Engineer: The target is 5-carboxymethyl-2-hydroxymuconate isomerase: MPHIHLEYSDNIDTLEVKPMLLALNQALLDGQFVQSGNEVKSRAIRQSDFVIGVEGDAQAYLHAKVSLLSGRDEATKCAISSQLLKTLQQNFTAPQDLTVQICVEIIEMPKSSYSKLVLKA

The starting design is a 94-residue minibinder: NHREYLRELRQLLRIAEQLLRQAHRGGAAPQTVHQLYAVQDRLELRIMEAEQSGRGPTAAQAQDNRRVAQRLRELLRLIRAAARENRRRRGHHQ

Folding the sequences together gives this model.
């Protein structure tokens, strides 16, 4: 059950957010890291208050946090991280005159304290 | 019924965990390992949902168990093929 939180600096005005979120979900399915795309929930936050570095350079960022239930080995987590980094790069056109830093972070959620319920219609 | 569904899910999970151990020992391809983790994750979530709801499976959930069982059989074939290939390589060094 992956959760994806995409945060990006608001000086990125070229980002098609929902298409990007769908591409991230699809990448997990295409890499066979999930059995069904319905297991992935992604969302985004447009960050208006940010500072990158100390020099005042024109910079922007994309940061994807991927929360996974614990148990996958390090090689598998690295494969997920690398796949999503590639997906961000491929579905994003950097604004001119900005240096864009793109990062993916894997966060493990302990299985023993995770709860889920599905309310069915 | 709910008890039977949980028993079935837990049995599938044990099989997935056993296959993960076999895959690591036998040097299975990364794609095989990724899929086994995906199956494990799905089964753990299904158990969690069933324990919280107290309900037996829907028809869709019962069909999903059949698909998971089929997937595990497919992955076992890949695990065995990888183990045979790796034994062949080690035997080549002897």
């Amino acid at each position: 059950m992956p959760h994806i939180h995409l945060e990006y600096s608001d000086n990125i005005d070229t980002l098609e957010v929902k298409p990007m979120l769908l591409a991230l979900n699809q990448a997990l399915l295409d890499g066979q890291f999930v059995q069904s795309g319905n297991e992935v929930k992604s969302r985004a936050i447009r960050q208006s208050d940010f500072v990158i570095g100390v020099e005042g350079d024109a910079q922007a960022y994309l940061h994807a946090k991927v929360s996974l239930l614990s148990g996958r080995d390090e090689a598998t987590k690295c494969a997920i991280s690398s796949q999503l980094l590639k997906t961000l790069q491929q579905n994003f056109t950097a604004p001119q005159d900005l240096t864009v830093q793109i990062c993916v972070e894997i966060i493990e959620m302990p299985k023993s304290s995770y709860s889920k319920l599905v309310l069915k219609a | 019924n709910h008890r039977e569904y949980l028993r079935e899910l837990r049995q599938l999970l044990r099989i997935a965990e056993q296959l993960l151990r076999q895959a690591h020992r036998g040097g299975a391809a990364p794609q095989t390992v990724h899929q086994l983790y995906a199956v494990q994750d799905r089964l753990e979530l299904r158990i969690m949902e069933a324990e919280q709801s107290g309900r037996g499976p829907t028809a869709a959930q019962a069909q999903d168990n059949r698909r998971v069982a089929q997937r595990l059989r497919e992955l076992l074939r890949l695990i065995r093929a990888a183990a045979r290939e790796n034994r062949r390589r080690r035997g080549h060094h002897q």

Where do they meet?

Analyst: All structures and effects on binding described here are computed predictions, not laboratory measurements. The binder's second helix lies across a site made mostly of loops. Binder His34, Tyr37 and Ala38 cover a patch around target Phe33 and Thr76, while binder Leu45 and Met48 lie against target Met1, Tyr114 and Lys116. Salt bridges join binder Arg42, Glu44 and Glu49 to target Glu39, Lys111 and Lys116, respectively.

Engineer: Each trial is compared with the working design, meaning the best so far. What does E49S do?

Analyst: It scores about level with the start and is not kept. Binder Glu49 pairs with target Lys116, whereas the short, neutral serine finds no lasting partner. Elsewhere, binder Asp41 gains a salt bridge to target Lys111, and binder Gln31 lets go of target Gln32. Either the original bridge is worth little or other shifts offset its loss.

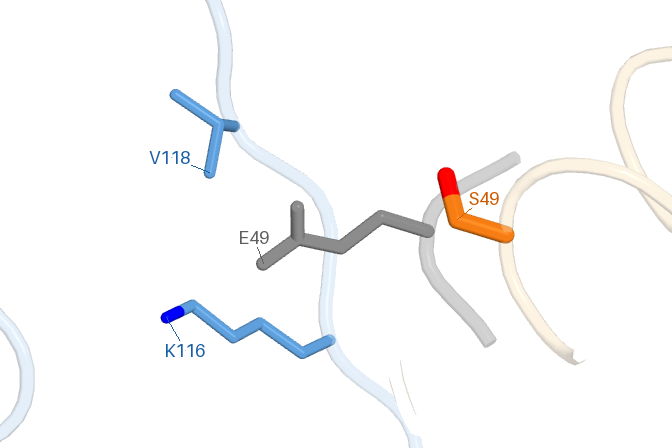
E49S beside target Lys116 and Val118, with the old side chain gray, the new one orange and target residues blue. The close-ups each come from a single predicted structure, whose polar contacts are dashed; the text goes by what most predictions agree on, which may be fewer bonds.

Engineer: How does H34Q fare?

Analyst: It is computed to be unfavorable, so histidine stays. Binder His34 rests against target Phe33 and Thr76. Glutamine keeps the former contact and hydrogen-bonds to the backbone of target Gly31, but loses Thr76. A ring spanning this patch seems more useful than an added polar bond.

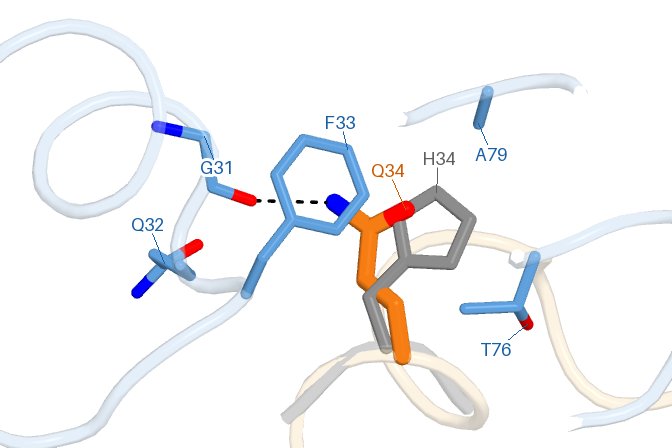
H34Q with target Gly31, Phe33 and Thr76.

Engineer: What about E44Q/M48W/E49W?

Analyst: That scores far below the working design and is dropped. The swaps remove the charges that pair with target Lys111 and Lys116, and put a bulky ring where binder Met48 meets target Tyr114. The variant cannot be placed reliably on the target, so its contacts are unknown. Lost attraction and crowding are both plausible, but no single swap can be blamed.

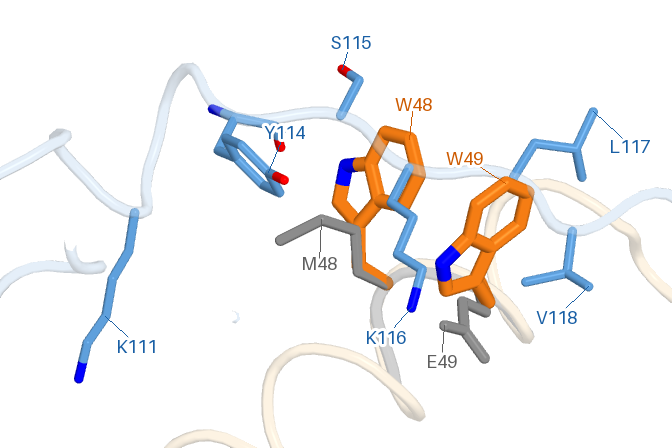
M48W and E49W overlaid on the earlier design's pose, near target Lys111, Tyr114 and Lys116.

Engineer: And V39A?

Analyst: It is predicted to be harmless, with no gain, so valine remains. Binder Val39 leans on target Gln35, which the smaller alanine hardly reaches. Binder Gln31 also parts from target Gln32, and binder Ala38 from target Phe33, suggesting that these contacts carry little weight.

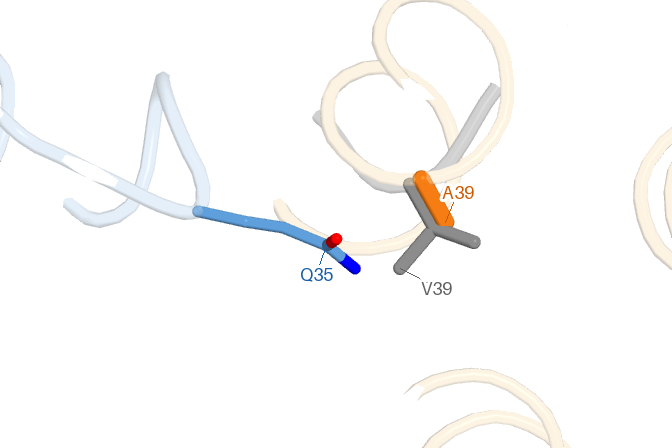
V39A next to target Gln35.

Engineer: What does V39I do at the same position?

Analyst: It scores neither clearly above nor below the working design and is set aside. Isoleucine sits against target Gln35 as valine does. Binder Asp41 picks up target Leu69, while binder Gln31 again loses target Gln32. Side-chain size appears to matter little here.

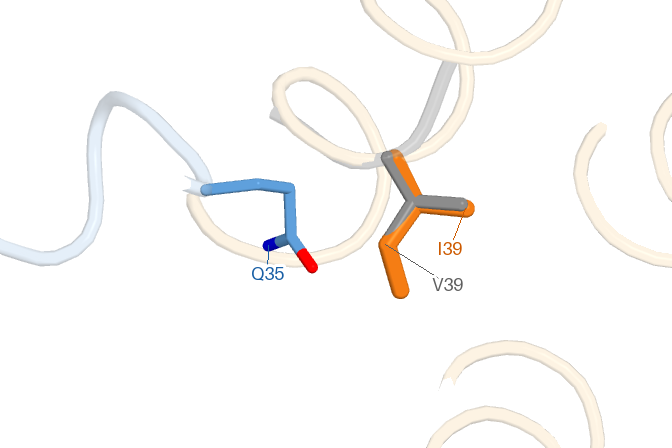
V39I next to target Gln35.

Engineer: How does R42H compare?

Analyst: It is superior by the score and becomes the working design. Binder Arg42 touches target Gln35 and forms a salt bridge with target Glu39. Histidine keeps the Gln35 contact and both rests against and hydrogen-bonds to Glu39. The binder's own Gln35 gains a hydrogen bond to target Gln32, though binder Ala38 and Val39 ease away from target Gln35. A compact polar ring may fit here better than a long, flexible chain.

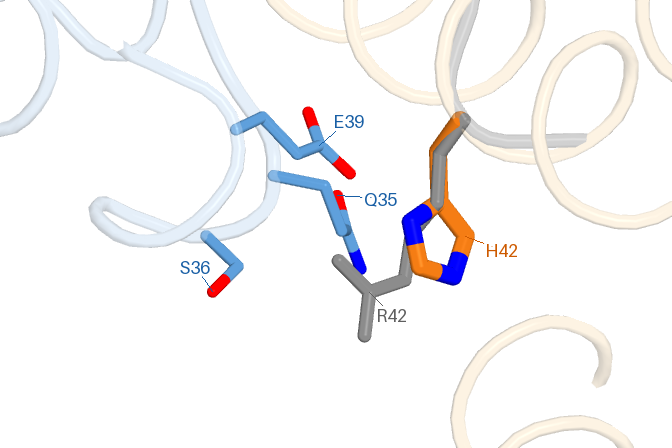
R42H with target Gln35, Ser36 and Glu39.

Engineer: Then what happens with H42K?

Analyst: The swap is predicted to be harmful, and binder His42 is retained. Lysine still reaches target Gln35 but does not engage target Glu39, and the bond from binder Gln35 to target Gln32 disappears. Since arginine and lysine both trail histidine, shape and hydrogen-bond geometry probably matter more than positive charge.

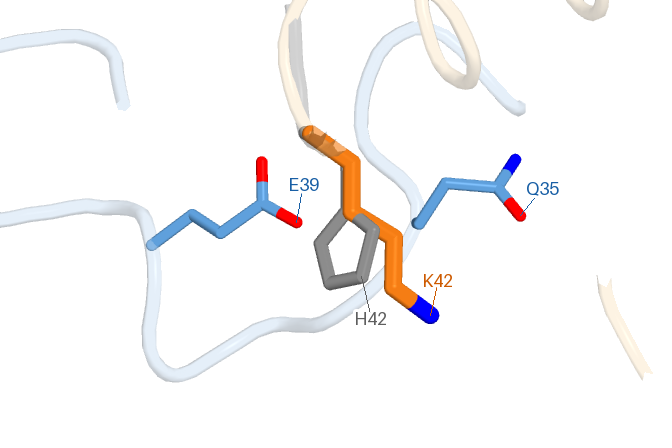
H42K with target Gln35 and Glu39.

Engineer: What comes of H34Y/V39I/L45F?

Analyst: The combination scores above the working design, and all three swaps carry forward. Binder Tyr34 keeps histidine's contacts with target Phe33 and Thr76 and extends to Ala79. Binder Ile39 settles against target Gln35, which valine by now only grazes. Binder Phe45 keeps target Met1, trading leucine's current contacts with Glu39, Leu69 and Tyr114 for Lys116 and Val118. Hydrogen bonds shift too: binder Gln40 gains one to target Lys111, while binder Asp41 loses one to the backbone of target Met1. The larger rings may bury more surface, but this trial cannot apportion the credit.

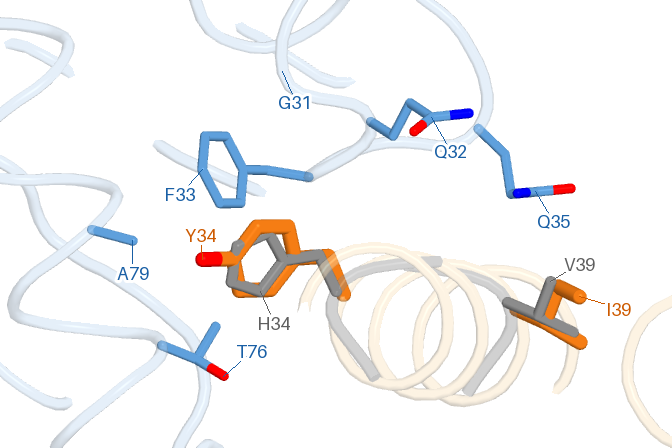
H34Y and V39I with target Phe33, Gln35, Thr76 and Ala79.

Engineer: What about R71Q, on the binder's third helix?

Analyst: It is computed to be favorable and is adopted. Binder Arg71 has no stable partner on the target, whereas glutamine hydrogen-bonds to target Gln35. Amides can both donate and accept hydrogen bonds, so they pair well, and this link from another helix plausibly explains the gain.

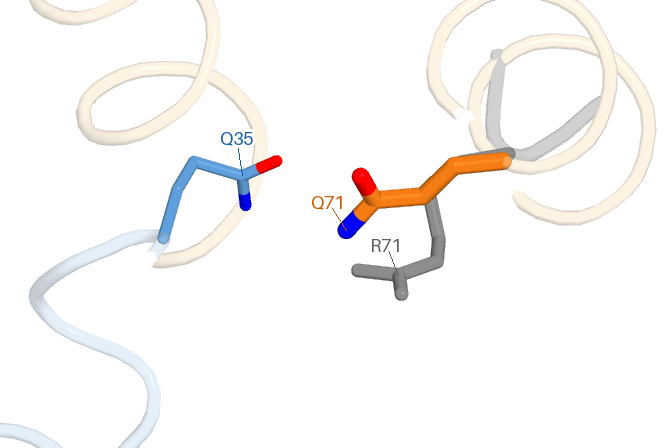
R71Q beside target Gln35.

Engineer: And Y5N, on the first helix?

Analyst: By the score it is about even, so binder Tyr5 stays. Neither tyrosine nor asparagine makes a sustained contact with the target, as fits a position away from the interface.

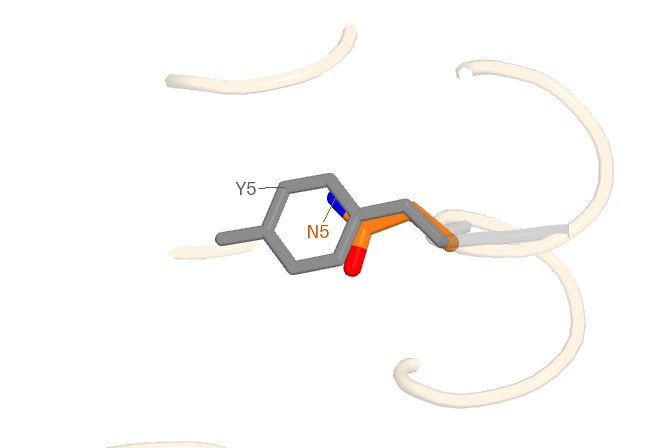
Y5N, with no target residue near enough to draw.

Engineer: How does F45Y turn out?

Analyst: It is computed to be neutral and is not taken up. In this comparison, either ring at binder position 45 lies against target Met1 and Lys116. The added hydroxyl finds no hydrogen bond on the target, so the ring seems to be the useful part.

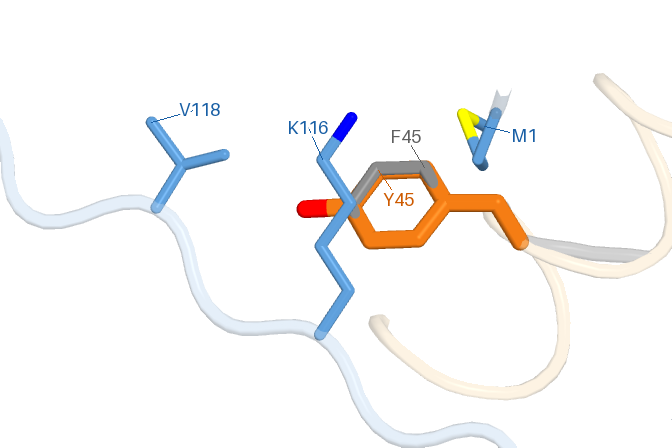
F45Y with target Met1, Lys116 and Val118.

Engineer: What is the result of Q31H/V33N/I39Q?

Analyst: It is inferior by the score and is discarded. Before and after, binder position 31 only brushes the target around Gln32, as position 33 does near target Asp73 and Thr76. Binder Gln39 keeps isoleucine's contact with target Gln35 and even adds a hydrogen bond. The contacts do not explain the decline. Asparagine's poor fit in helices is one possibility, but that swap is not isolated.

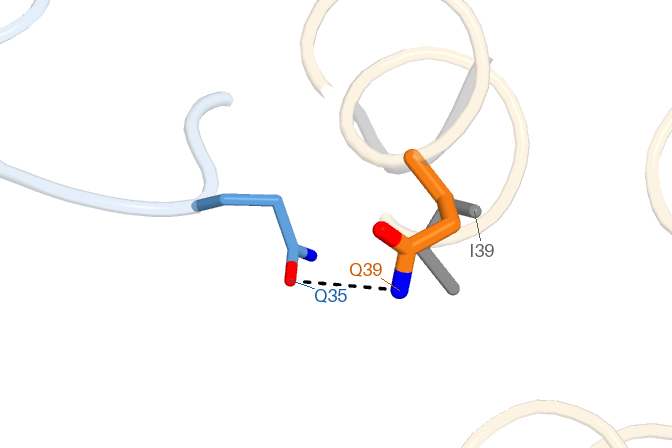
I39Q beside target Gln35.

Engineer: What does E44F do?

Analyst: It is predicted to be helpful and joins the working design. Binder Glu44 lies along target Lys111 and forms a salt bridge with it. Phenylalanine gives up the bridge, stays against the lysine and also reaches target Leu69. Further along, binder Met48 gains contact with target Ser115 and Lys116, and binder Gln52 hydrogen-bonds to that lysine's backbone. Leucine and the hydrocarbon stem of lysine offer a nonpolar surface, which may suit a ring better than a charge.

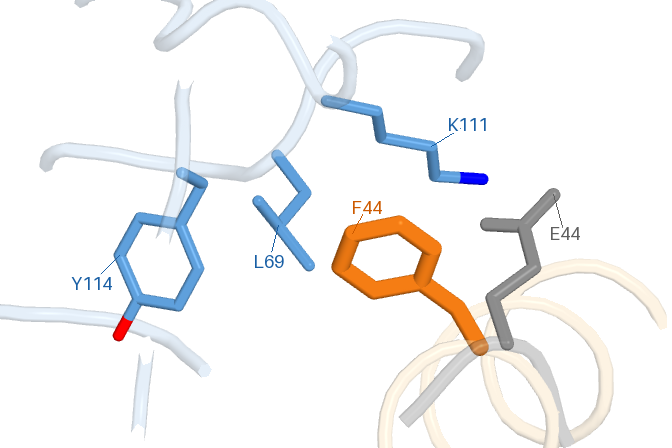
E44F with target Leu69, Lys111 and Tyr114.

Engineer: With binder Phe44 in place, how does F45Y compare?

Analyst: Again it scores roughly level, and binder Phe45 stays. Tyrosine keeps target Met1 and Lys116 but lacks phenylalanine's contact with target Val118, so that contact appears dispensable.

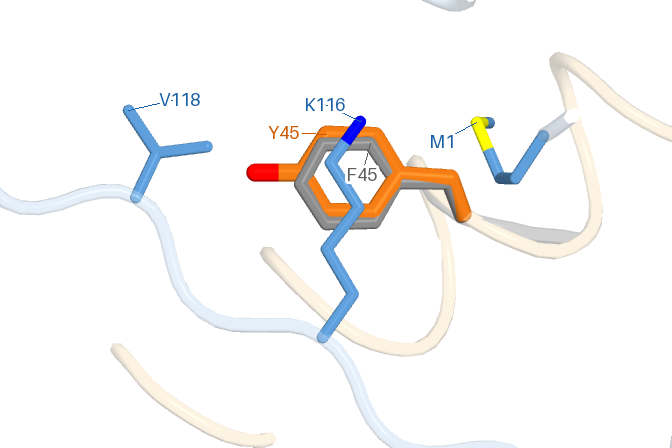
F45Y near target Met1, Lys116 and Val118.

Engineer: What about Y34W/A38G/Q52I?

Analyst: Together they are computed to be unfavorable, and none is kept. Binder Trp34 covers target Phe33, Thr76 and Ala79, just as tyrosine does. Binder Gly38 loses alanine's contact with target Val34 and only skims nearby residues. Binder Ile52 cannot make glutamine's hydrogen bond to the backbone of target Lys116, and binder Gln71 loses its bond to target Gln35. Any of these losses could contribute, as could glycine's tendency to loosen a helix.

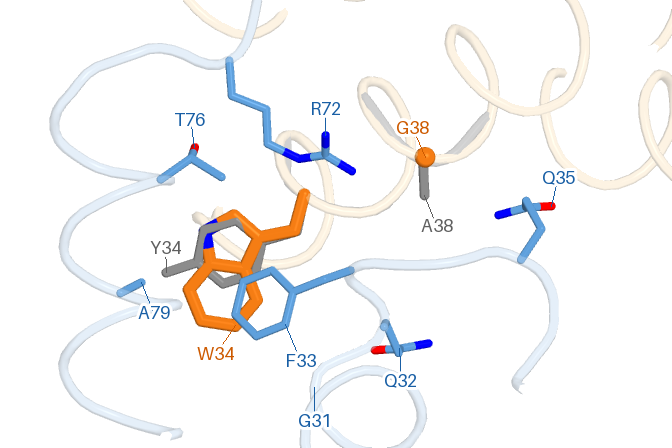
Y34W and A38G with target Phe33, Gln35, Arg72, Thr76 and Ala79.

Engineer: And Y37K?

Analyst: It scores far below the working design, so tyrosine stays. Binder Tyr37 lies across target Gly71, Arg72, Asp73 and Thr76, hydrogen-bonding to both the backbone and side chain of Asp73. Lysine keeps Gly71 and Arg72 and bonds to the Gly71 backbone, but loses Asp73 and Thr76. It also brings a positive charge close to target Lys111. Lost contacts and repulsion probably combine in the large drop.

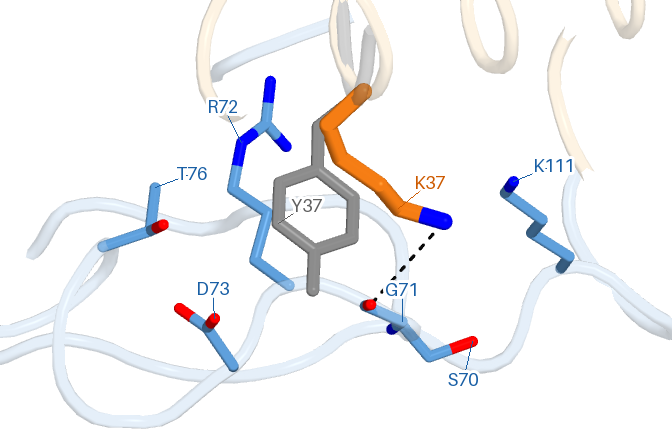
Y37K with target Gly71, Arg72, Asp73, Thr76 and Lys111.

Engineer: Which design is best overall?

Analyst: The one carrying H34Y/V39I/R42H/E44F/L45F/R71Q, which scores far above the start and has a confidently predicted interface. Its sequence is: NHREYLRELRQLLRIAEQLLRQAHRGGAAPQTVYQLYAIQDHLFFRIMEAEQSGRGPTAAQAQDNRRVAQQLRELLRLIRAAARENRRRRGHHQ

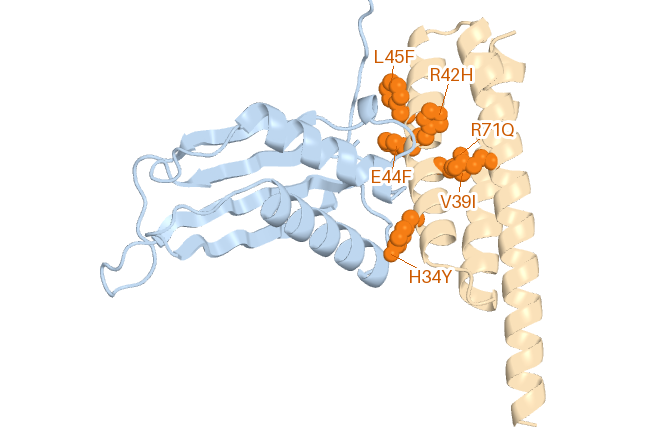
The final complex, with the target pale blue, the binder pale orange and side chains that differ from the start as orange spheres.

Engineer: So what does this target want from a binder?

Analyst: The predictions favor a helix with rings along its contact face. Binder position 37 suits tyrosine, which covers the target's Gly71 to Asp73 loop and hydrogen-bonds to it. Position 44 prefers phenylalanine to glutamate against target Leu69 and Lys111, and position 42 prefers histidine to long, positive side chains. Tyrosine at 34, over target Phe33, and phenylalanine or tyrosine at 45, over target Met1, also fit, although their benefit is seen only within a combined swap. From the third helix, a neutral amide at binder position 71 is favored for reaching target Gln35.

Binder position 39 tolerates alanine, valine or isoleucine, and positions 5 and 49 each accept a small polar replacement. The predictions argue against lysine at 37 or 42 and glutamine at 34. Less certainly, because the swaps come in groups, they discourage glycine at 38, losing the amide at 52, and tryptophans at 48 and 49. Overall, they favor a close fit against the target's loops over simply matching its charges.